# Fitting an antibody to a helical site on a Rhizobium DUF2218 protein

How can an antibody grip a surface that mixes oily side chains with charges of both signs? Nonpolar groups favor burial, while charged groups give up water at a cost unless they find a partner. A largely helical site on a DUF2218 domain-containing protein from Rhizobium poses this problem.

Target sequence: MRHYVAEAFVAVTDAPCVAERICTWIRHFCGAIVTEGCDRILTFEDGRAIIRLTGDGLFFRVSARDLVTTYGIRALIEGSLLKLASSSAMSTKLFPAMVSHFVWSTTAWPTDTAG

Starting antibody variable domains: VH: QVQLQQSGPGLVKPSGTLSLTCAVSGASISDPSSQSWVRQSPGRGLEWIGGINFFGNTYYSPSLKSRVTMSVDQPKNQFSLHLTSVTAADTAVYYCARMEPFDEYWGQGTLVTVSS VL: DIQLTQSPSSLSVSVGDRVTITCRASQAIDNDLAWYQQKPGKAPKLLLYAASTLQSGVPSRFSGSGSGTDFTLTISSLQPEDFATYYCQHDGRYQFFGGGTKVEIK

The predicted pose of the binder on its target:
């Protein structure tokens, strides 16, 4: 089984609030959202995302068996974050002033690696 | 400014196919979004027909699934509804809608009458 | 399939009244519930999503509460422009609307 993993971190002031808003948006595209501790686990037809609440913000991990699906799930997360950050009412409350965009690190895994 | 403009015939014969198109301006249907159709018949409330997301996945109301098809025309920035084998029960005002992160847009509504 | 049951089906009220509309889901839906306002001849307008989050531009007299199966829309002090029909909606990959509640002048 081959899959791709993309990871990113975004500093936010109220991680639970931002995570909830992202999940509200993304649930329209995935089959299930499960909470396990600080993790929000989003299951898509062909991929998966983890949103982890940390003390300084949110950690994201996206995985899928193909790169196109990985980019799609990244775009869902990025779209919601950029919208929240660009809203004047929300950006002053939720994001530090230095958040303008964030960068994904992408890794390809061998096909015979479990999940 | 995002706007949704509906088009299509307002009169359809029984057993025919209802076909409507929604043109999106001010935004791209290739961006993270979901496009949907909702209808409202006289004396009944709002009824979701189905949706298509930017992954291309379609989800249809269970009661209409056997008769409904939705599609996207990316070059024209349009999405469409097709409902087959229509009867008088399908007479309704049909709305297209687009969902973005934290924003929602609706078309103007199209009354479609199913009559001989 | 999820059924949403709204009550009451209609209300006859006066300006200034506190209005409460309930929506019950046939199974637990967490906070995946939206509220819409619709006036005659117009498309529905989103008021709240995620059960209690106010949409941008919606007056603060509108509020929502609930999670799981029981949800409530409240208008704290009804204004003349609030006479309309209100719908709850389960807002997932599949969407389901409640039957509507018509709020009309007494």
């Amino acid at each position: 089984m081959r899959h791709y993993v993309a990871e990113a971190f975004v500093a936010v002031t109220d991680a639970p609030c931002v995570a909830e808003r992202i999940c509200t948006w993304i649930r329209h595209f995935c089959g299930a959202i499960v909470t396990e501790g600080c993790d929000r686990i989003l299951t898509f037809e062909d991929g998966r995302a983890i949103i982890r609440l940390t003390g300084d913000g949110l950690f994201f991990r996206v995985s899928a068996r193909d790169l196109v699906t990985t980019y799609g799930i990244r775009a869902l997360i990025e779209g919601s974050l950029l919208k929240l950050a660009s809203s004047s009412a929300m950006s002053t409350k939720l994001f530090p002033a230095m958040v303008s965009h964030f960068v994904w690190s992408t890794t390809a895994w061998p096909t015979d690696t479990a999940g | 400014q995002v706007q949704l403009q509906q088009s299509g015939p307002g009169l359809v014969k029984p057993s025919g196919t209802l076909s409507l198109t929604c043109a999106v301006s001010g935004a791209s249907i290739s961006d993270p979004s979901s496009q949907s159709w909702v209808r409202q018949s006289p004396g009944r409330g709002l009824e979701w027909i189905g949706g298509i997301n930017f992954f291309g996945n379609t989800y249809y109301s269970p009661s209409l699934k056997s008769r409904v098809t939705m599609s996207v025309d990316q070059p024209k920035n349009q999405f469409s509804l097709h409902l087959t084998s229509v009867t008088a029960a399908d007479t309704a005002v049909y709305y297209c809608a687009r969902m973005e992160p934290f924003d929602e847009y609706w078309g103007q509504g199209t009354l479609v009458t199913v009559s001989s | 399939d999820i059924q949403l049951t709204q009550s009451p089906s209609s209300l006859s009220v006066s300006v200034g009244d506190r209005v409460t509309i309930t929506c019950r889901a046939s199974q637990a839906i967490d906070n995946d519930l939206a509220w819409y306002q619709q006036k005659p001849g117009k498309a529905p307008k989103l008021l709240l999503y995620a059960a209690s989050t106010l949409q941008s531009g919606v007056p603060s007299r509108f509020s929502g509460s609930g999670s799981g199966t029981d949800f409530t829309l409240t208008i704290s002090s009804l204004q003349p422009e609030d006479f309309a029909t209100y719908y709850c909606q389960h807002d997932g990959r599949y969407q389901f609307f409640g039957g509507g509640t018509k709020v009309e002048i007494k």

Every structure and binding outcome here is computed, not measured. Numbering is sequential along each chain. Antibody residues are labeled heavy or light, and all others belong to the target. Each variant is compared with the parent sequence, the best design so far, and succeeds it only if predicted to bind more tightly.

## 1. Heavy S33M

Heavy Ser33, in CDR-H1, grazes Trp25 and Phe29. After S33M, the binder is predicted to hold the target far more loosely than the parent sequence does. No reliable pose emerges, so contacts cannot explain the loss, though methionine may be too long for this spot.

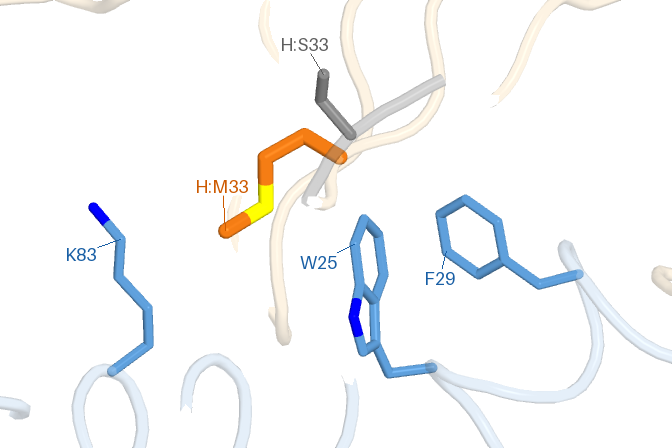
Heavy S33M near Trp25, Phe29 and Lys83, with the old side chain gray, the new one orange and target residues blue. Each close-up shows one of several predicted models, with close polar atoms joined by dashes; a bond that most other predictions lack is treated as absent in the text.

## 2. Light G92I

Light Gly92, in CDR-L3, brushes Arg27 and His28. Set against the parent sequence, G92I is predicted to bind about equally well. Isoleucine packs against both residues, but light-chain hydrogen bonds to Glu20, Arg21 and His28 disappear. Gain and loss plausibly cancel, and glycine stays.

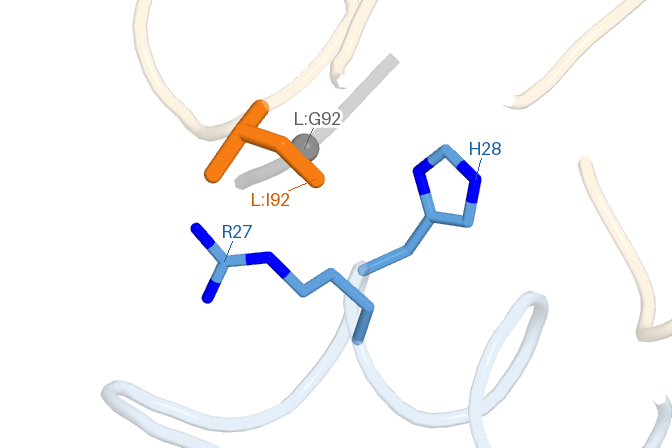
Light G92I beside Arg27 and His28.

## 3. Heavy F102E

Heavy Phe102, in CDR-H3, rests against Arg21, Ser80, Lys83 and Leu84. If we introduce F102E, we see tighter predicted binding. Glutamate forms a salt bridge with Arg21 while still packing against Lys83 and Leu84. An acid probably suits this positively charged neighborhood better than a neutral ring. This variant becomes the parent sequence.

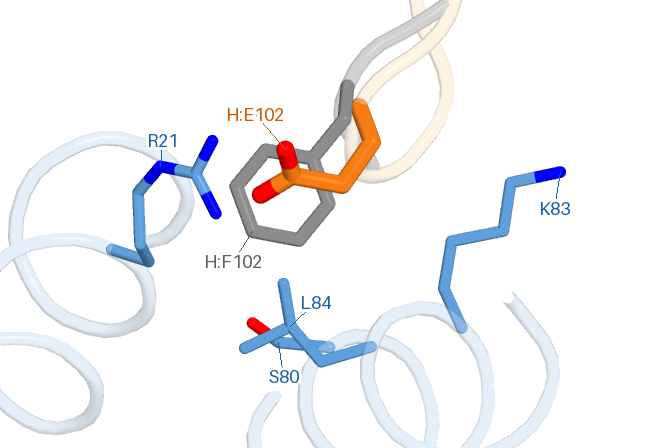
Heavy F102E among Arg21, Ser80, Lys83 and Leu84.

## 4. Light D32T + R93G + Q95L

Light Asp32, in CDR-L1, forms a salt bridge with Arg27. In CDR-L3, light Arg93 lies along His28 through Gly31, bonds to the Cys30 backbone and pairs with Glu45, while light Gln95 skims His28. After these replacements, the modelled grip is far looser, and no dependable pose remains. Removing charge partners for both Arg27 and Glu45 may be responsible, but the effects cannot be separated.

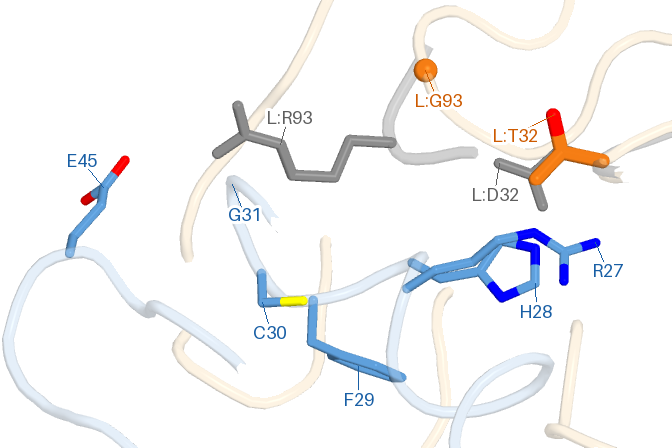
Light R93G and D32T near Arg27, His28, Cys30 and Glu45, with the variant laid onto the earlier design's pose.

## 5. Light D32Y + T53I

Light Asp32 pairs with Arg27, and light Thr53, in CDR-L2, just reaches Arg21. Compared with the parent sequence, this variant is predicted to bind tighter. Tyrosine packs against Arg27 and isoleucine against Arg21. Arginine's flat guanidinium group and hydrocarbon stem both offer packing surface, which may outweigh the lost salt bridge. Neither replacement can take sole credit, and both carry forward.

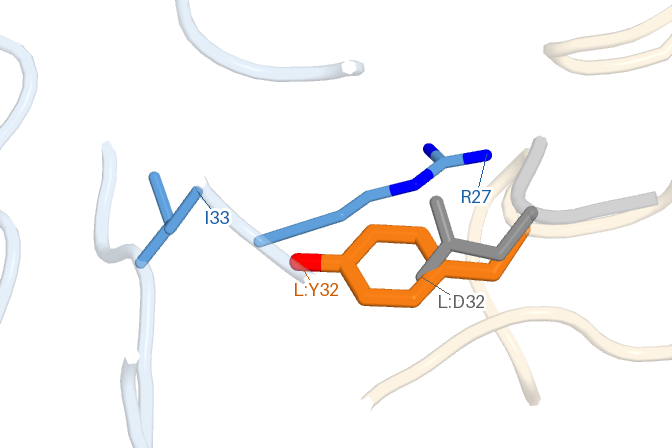
Light D32Y with the target's Arg27 and Ile33.

## 6. Heavy S34L + E100D + P101I

Heavy Ser34, in CDR-H1, sits against Phe29. In CDR-H3, heavy Glu100 grazes Trp25, and heavy Pro101 contacts Trp25, Gly79, Ser80 and Lys83. Introducing all three replacements gives tighter predicted binding.

Leucine only brushes Phe29, aspartate still grazes Trp25, and isoleucine packs against Trp25 and Lys83. Heavy Glu102 switches its salt bridge from Arg21 to Lys83, heavy Phe55 trades Phe29 for Thr69, and heavy Asn57 reaches Glu45. The benefit may therefore come from the loops settling differently. All three enter the parent sequence.

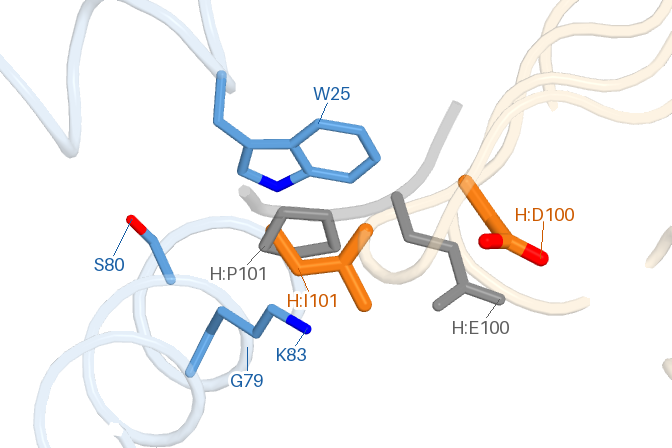
Heavy P101I and E100D near Trp25, Gly79, Ser80 and Lys83.

## 7. Heavy L34I + D100G

Heavy Leu34 and heavy Asp100 make glancing contact with Phe29 and Trp25, respectively. After L34I + D100G, the binder is predicted to hold on more loosely than the parent sequence. Isoleucine packs against His28 and Phe29, and glycine stays near Trp25, but heavy Glu102 swings from Lys83 back to Arg21. Losing aspartate may unsettle CDR-H3 enough to offset the added packing.

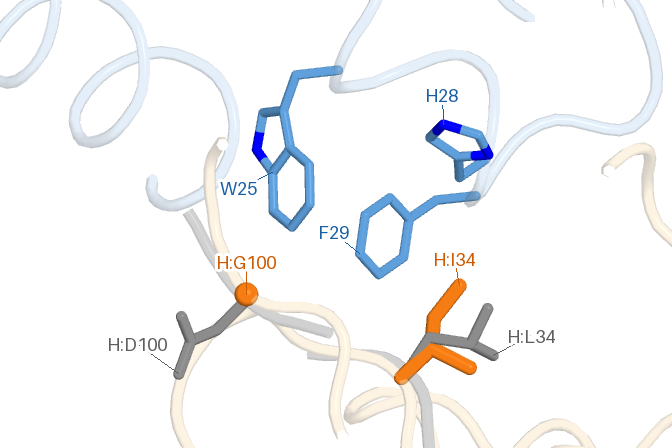
Heavy L34I and D100G near Trp25, His28 and Phe29.

## 8. Heavy S33I + I101F

Heavy Ser33 skims Phe29, while heavy Ile101 packs against Trp25 and Lys83. Relative to the parent sequence, this variant is predicted to bind more weakly. The new isoleucine remains peripheral, and phenylalanine extends its reach to Arg21, Ser80 and Leu84. Meanwhile, in CDR-H2, heavy Phe54 loses Phe29 and Leu76. Extra bulk may improve one patch at another's expense.

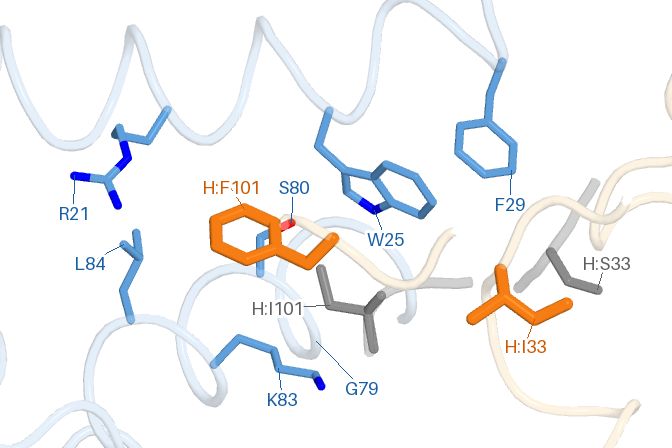
Heavy I101F and S33I near Arg21, Trp25, Phe29, Ser80, Lys83 and Leu84.

## 9. Heavy S33G + I101S

Here the same residues, heavy Ser33 by Phe29 and heavy Ile101 against Trp25 and Lys83, become smaller. If we introduce this pair, predicted binding loosens. Glycine grazes Trp25 and Phe29. The new serine keeps the Trp25 contact and makes a backbone hydrogen bond with Lys83, which may be a poor exchange for nonpolar packing. Glycine's flexibility could also contribute.

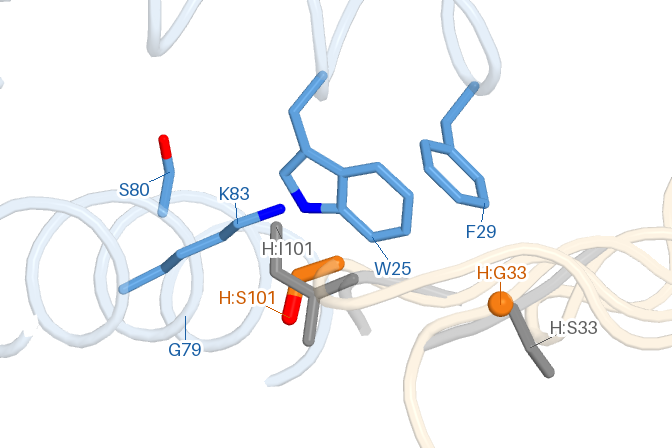
Heavy I101S and S33G near Trp25, Phe29 and Lys83.

## 10. Heavy N57D + light A50K

Heavy Asn57, in CDR-H2, lies against Glu45, and light Ala50, in CDR-L2, brushes Thr24 and Arg27. After both replacements, the predicted hold is much looser. Lysine gains a salt bridge with Glu20 and a hydrogen bond with Thr24, but light Asn31 loses its bonds to Arg27. Aspartate stays against Glu45 and close to Asp46, so repulsion between acids is another plausible cost.

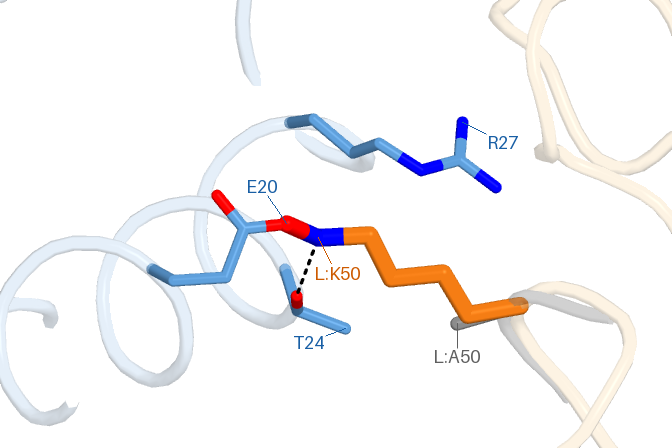
Light A50K beside Glu20, Thr24 and Arg27.

## 11. Heavy P32Y

Heavy Pro32, in CDR-H1, rests on Ala75. Against the parent sequence, P32Y is predicted to bind far more weakly. Tyrosine covers Ala75, Leu76 and Gly79, yet heavy Phe54 loses Leu76, heavy Phe55 loses Thr69 and heavy Asn57 loses Glu45. The large ring seems to displace CDR-H2, and proline's rigidity may be missed too.

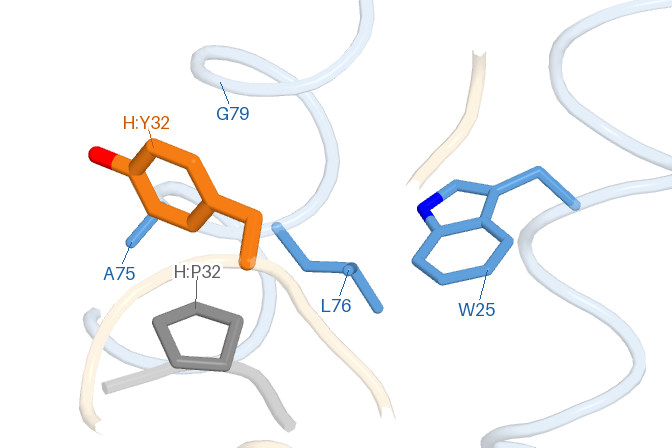
Heavy P32Y with Trp25, Ala75, Leu76 and Gly79.

## 12. Heavy S33A + light Y32F + R93K

Heavy Ser33 grazes Phe29, light Tyr32 packs against Arg27, and light Arg93 pairs with Glu45. Introducing these conservative replacements gives far looser predicted binding. Alanine and phenylalanine keep their predecessors' contacts, but lysine finds no stable partner. Heavy Pro32 also leaves Ala75, and heavy Met99 leaves Trp25. Arginine's reach and forked tip may matter beyond its charge, although this variant does not isolate that effect.

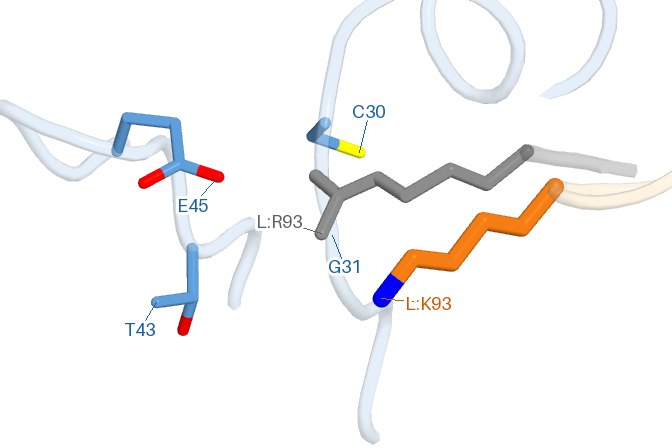
Light R93K near Cys30, Gly31, Thr43 and Glu45.

## 13. Heavy Y59R + D100N

Heavy Tyr59, in CDR-H2, packs against Glu45 and hydrogen bonds to it, while heavy Asp100 skims Trp25. After Y59R + D100N, the computed grip is much looser. Arginine bonds to the backbone of Arg27 and Cys30 instead of pairing with Glu45. Asparagine packs against Trp25 and Lys83, and heavy Glu102 loses its salt bridge. Disrupted polar contacts at Glu45 and Lys83 probably outweigh the gains.

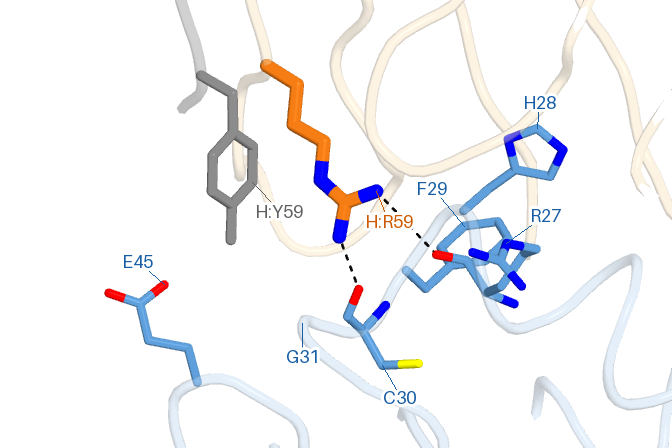
Heavy Y59R near Arg27, Cys30 and Glu45.

## 14. Heavy I101S + light Y32S

Heavy Ile101 lies against Trp25 and Lys83, and light Tyr32 against Arg27. Compared with the parent sequence, the double serine variant is predicted to bind more weakly. Heavy Ser101 again touches Trp25 and makes a backbone hydrogen bond with Lys83, while light Ser32 bonds to Arg27. These bonds apparently do not repay the packing that the larger side chains supply.

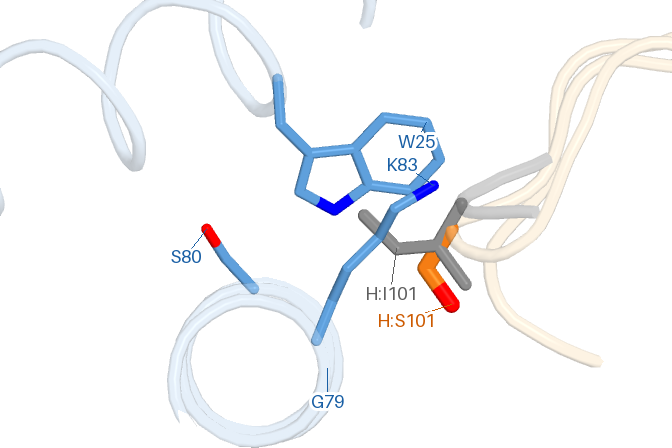
Heavy I101S near Trp25, Gly79, Ser80 and Lys83.

## 15. Heavy D100Y

Heavy Asp100 has only a glancing contact with Trp25. If we introduce D100Y alone, predicted binding drops sharply. Tyrosine also just grazes Trp25, heavy Glu102 shifts from Lys83 to Arg21, and light Asn31 loses its backbone bond with Arg27. Aspartate may act indirectly, by shaping the loop or complementing nearby positive charge.

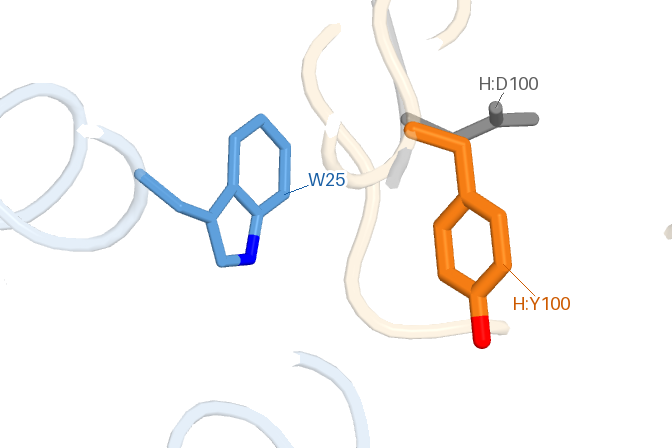
Heavy D100Y beside Trp25.

## 16. Heavy F55Y + D100T

Heavy Phe55 nestles among Phe44, Thr69, Gly72, Ile73 and Leu76, while heavy Asp100 brushes Trp25. After both replacements, the binder is predicted to hold on far more loosely. Tyrosine retains only Gly72, threonine skims Trp25 and Lys83, and heavy Tyr59 loses its hydrogen bond to Glu45. The mostly nonpolar pocket may not accommodate a hydroxyl, though losing aspartate could also account for the decline.

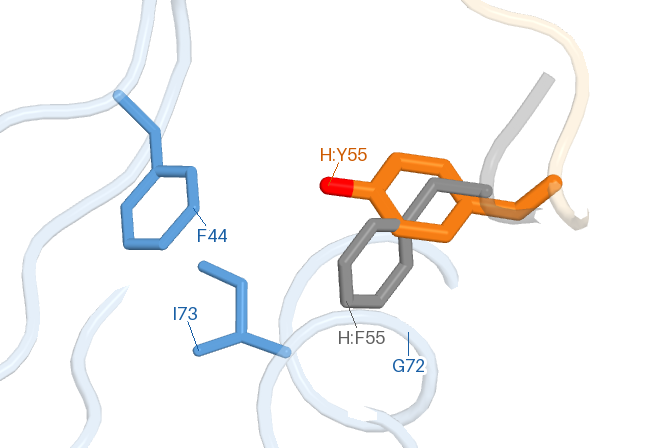
Heavy F55Y near Phe44, Gly72 and Ile73, with the old binder laid onto the new pose.

## 17. Heavy Y59W + light R93S

Both original residues engage Glu45, heavy Tyr59 through a hydrogen bond and light Arg93 through a salt bridge. Versus the parent sequence, this variant is predicted to bind far more weakly. Tryptophan just brushes Phe29, serine grazes Cys30 and Gly31, and light Asn31 lets go of Arg27. Heavy Asn57 gains a hydrogen bond to Glu45, apparently too little to compensate.

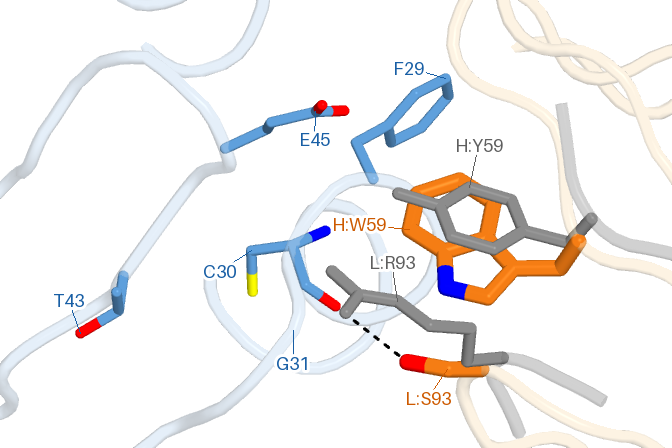
Light R93S and heavy Y59W near Phe29, Cys30, Gly31 and Glu45.

## The resulting design

The best design is variant 6, carrying heavy S34L + E100D + P101I + F102E and light D32Y + T53I. It has a confidently modelled interface and is predicted to bind far more tightly than the starting antibody.

Final sequence: VH: QVQLQQSGPGLVKPSGTLSLTCAVSGASISDPSLQSWVRQSPGRGLEWIGGINFFGNTYYSPSLKSRVTMSVDQPKNQFSLHLTSVTAADTAVYYCARMDIEDEYWGQGTLVTVSS VL: DIQLTQSPSSLSVSVGDRVTITCRASQAIDNYLAWYQQKPGKAPKLLLYAASILQSGVPSRFSGSGSGTDFTLTISSLQPEDFATYYCQHDGRYQFFGGGTKVEIK

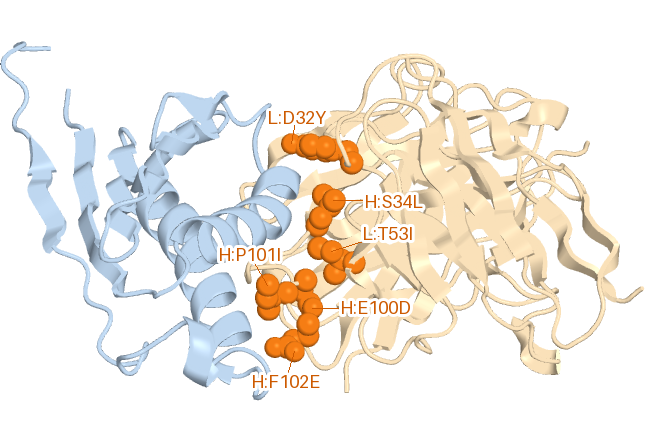
The whole final complex, with the target pale blue, the binder pale orange and side chains that differ from the start as orange spheres.

## What this target wants from a binder

The predictions favor aromatic packing on the nonpolar patch, with heavy Phe54 against Phe29, Gly72 and Leu76, and heavy Phe55 reaching Phe44 and Ile73. Compact heavy Pro32 suits Ala75, while heavy Met99 and heavy Ile101 cover Trp25.

Around the charges, they favor an acid at heavy position 102 near Lys83 and Arg21, the one gain traced to a single replacement. Arg27 is served by the ring of light Tyr32 and hydrogen bonds from light Asn31. Glu45 is best met by heavy Tyr59 and light Arg93, with neutral heavy Asn57 alongside.

The predictions also favor keeping heavy Ser33 and heavy Asp100 despite their slight contacts, since every variant that replaces either fares worse. They argue against a bulky ring at heavy position 32 and, less directly, against an acid facing Glu45, a hydroxyl on heavy Phe55, or shrinking heavy Ile101 and light Tyr32. Above all, they discourage adding contacts at one position at the cost of those its neighbors already make.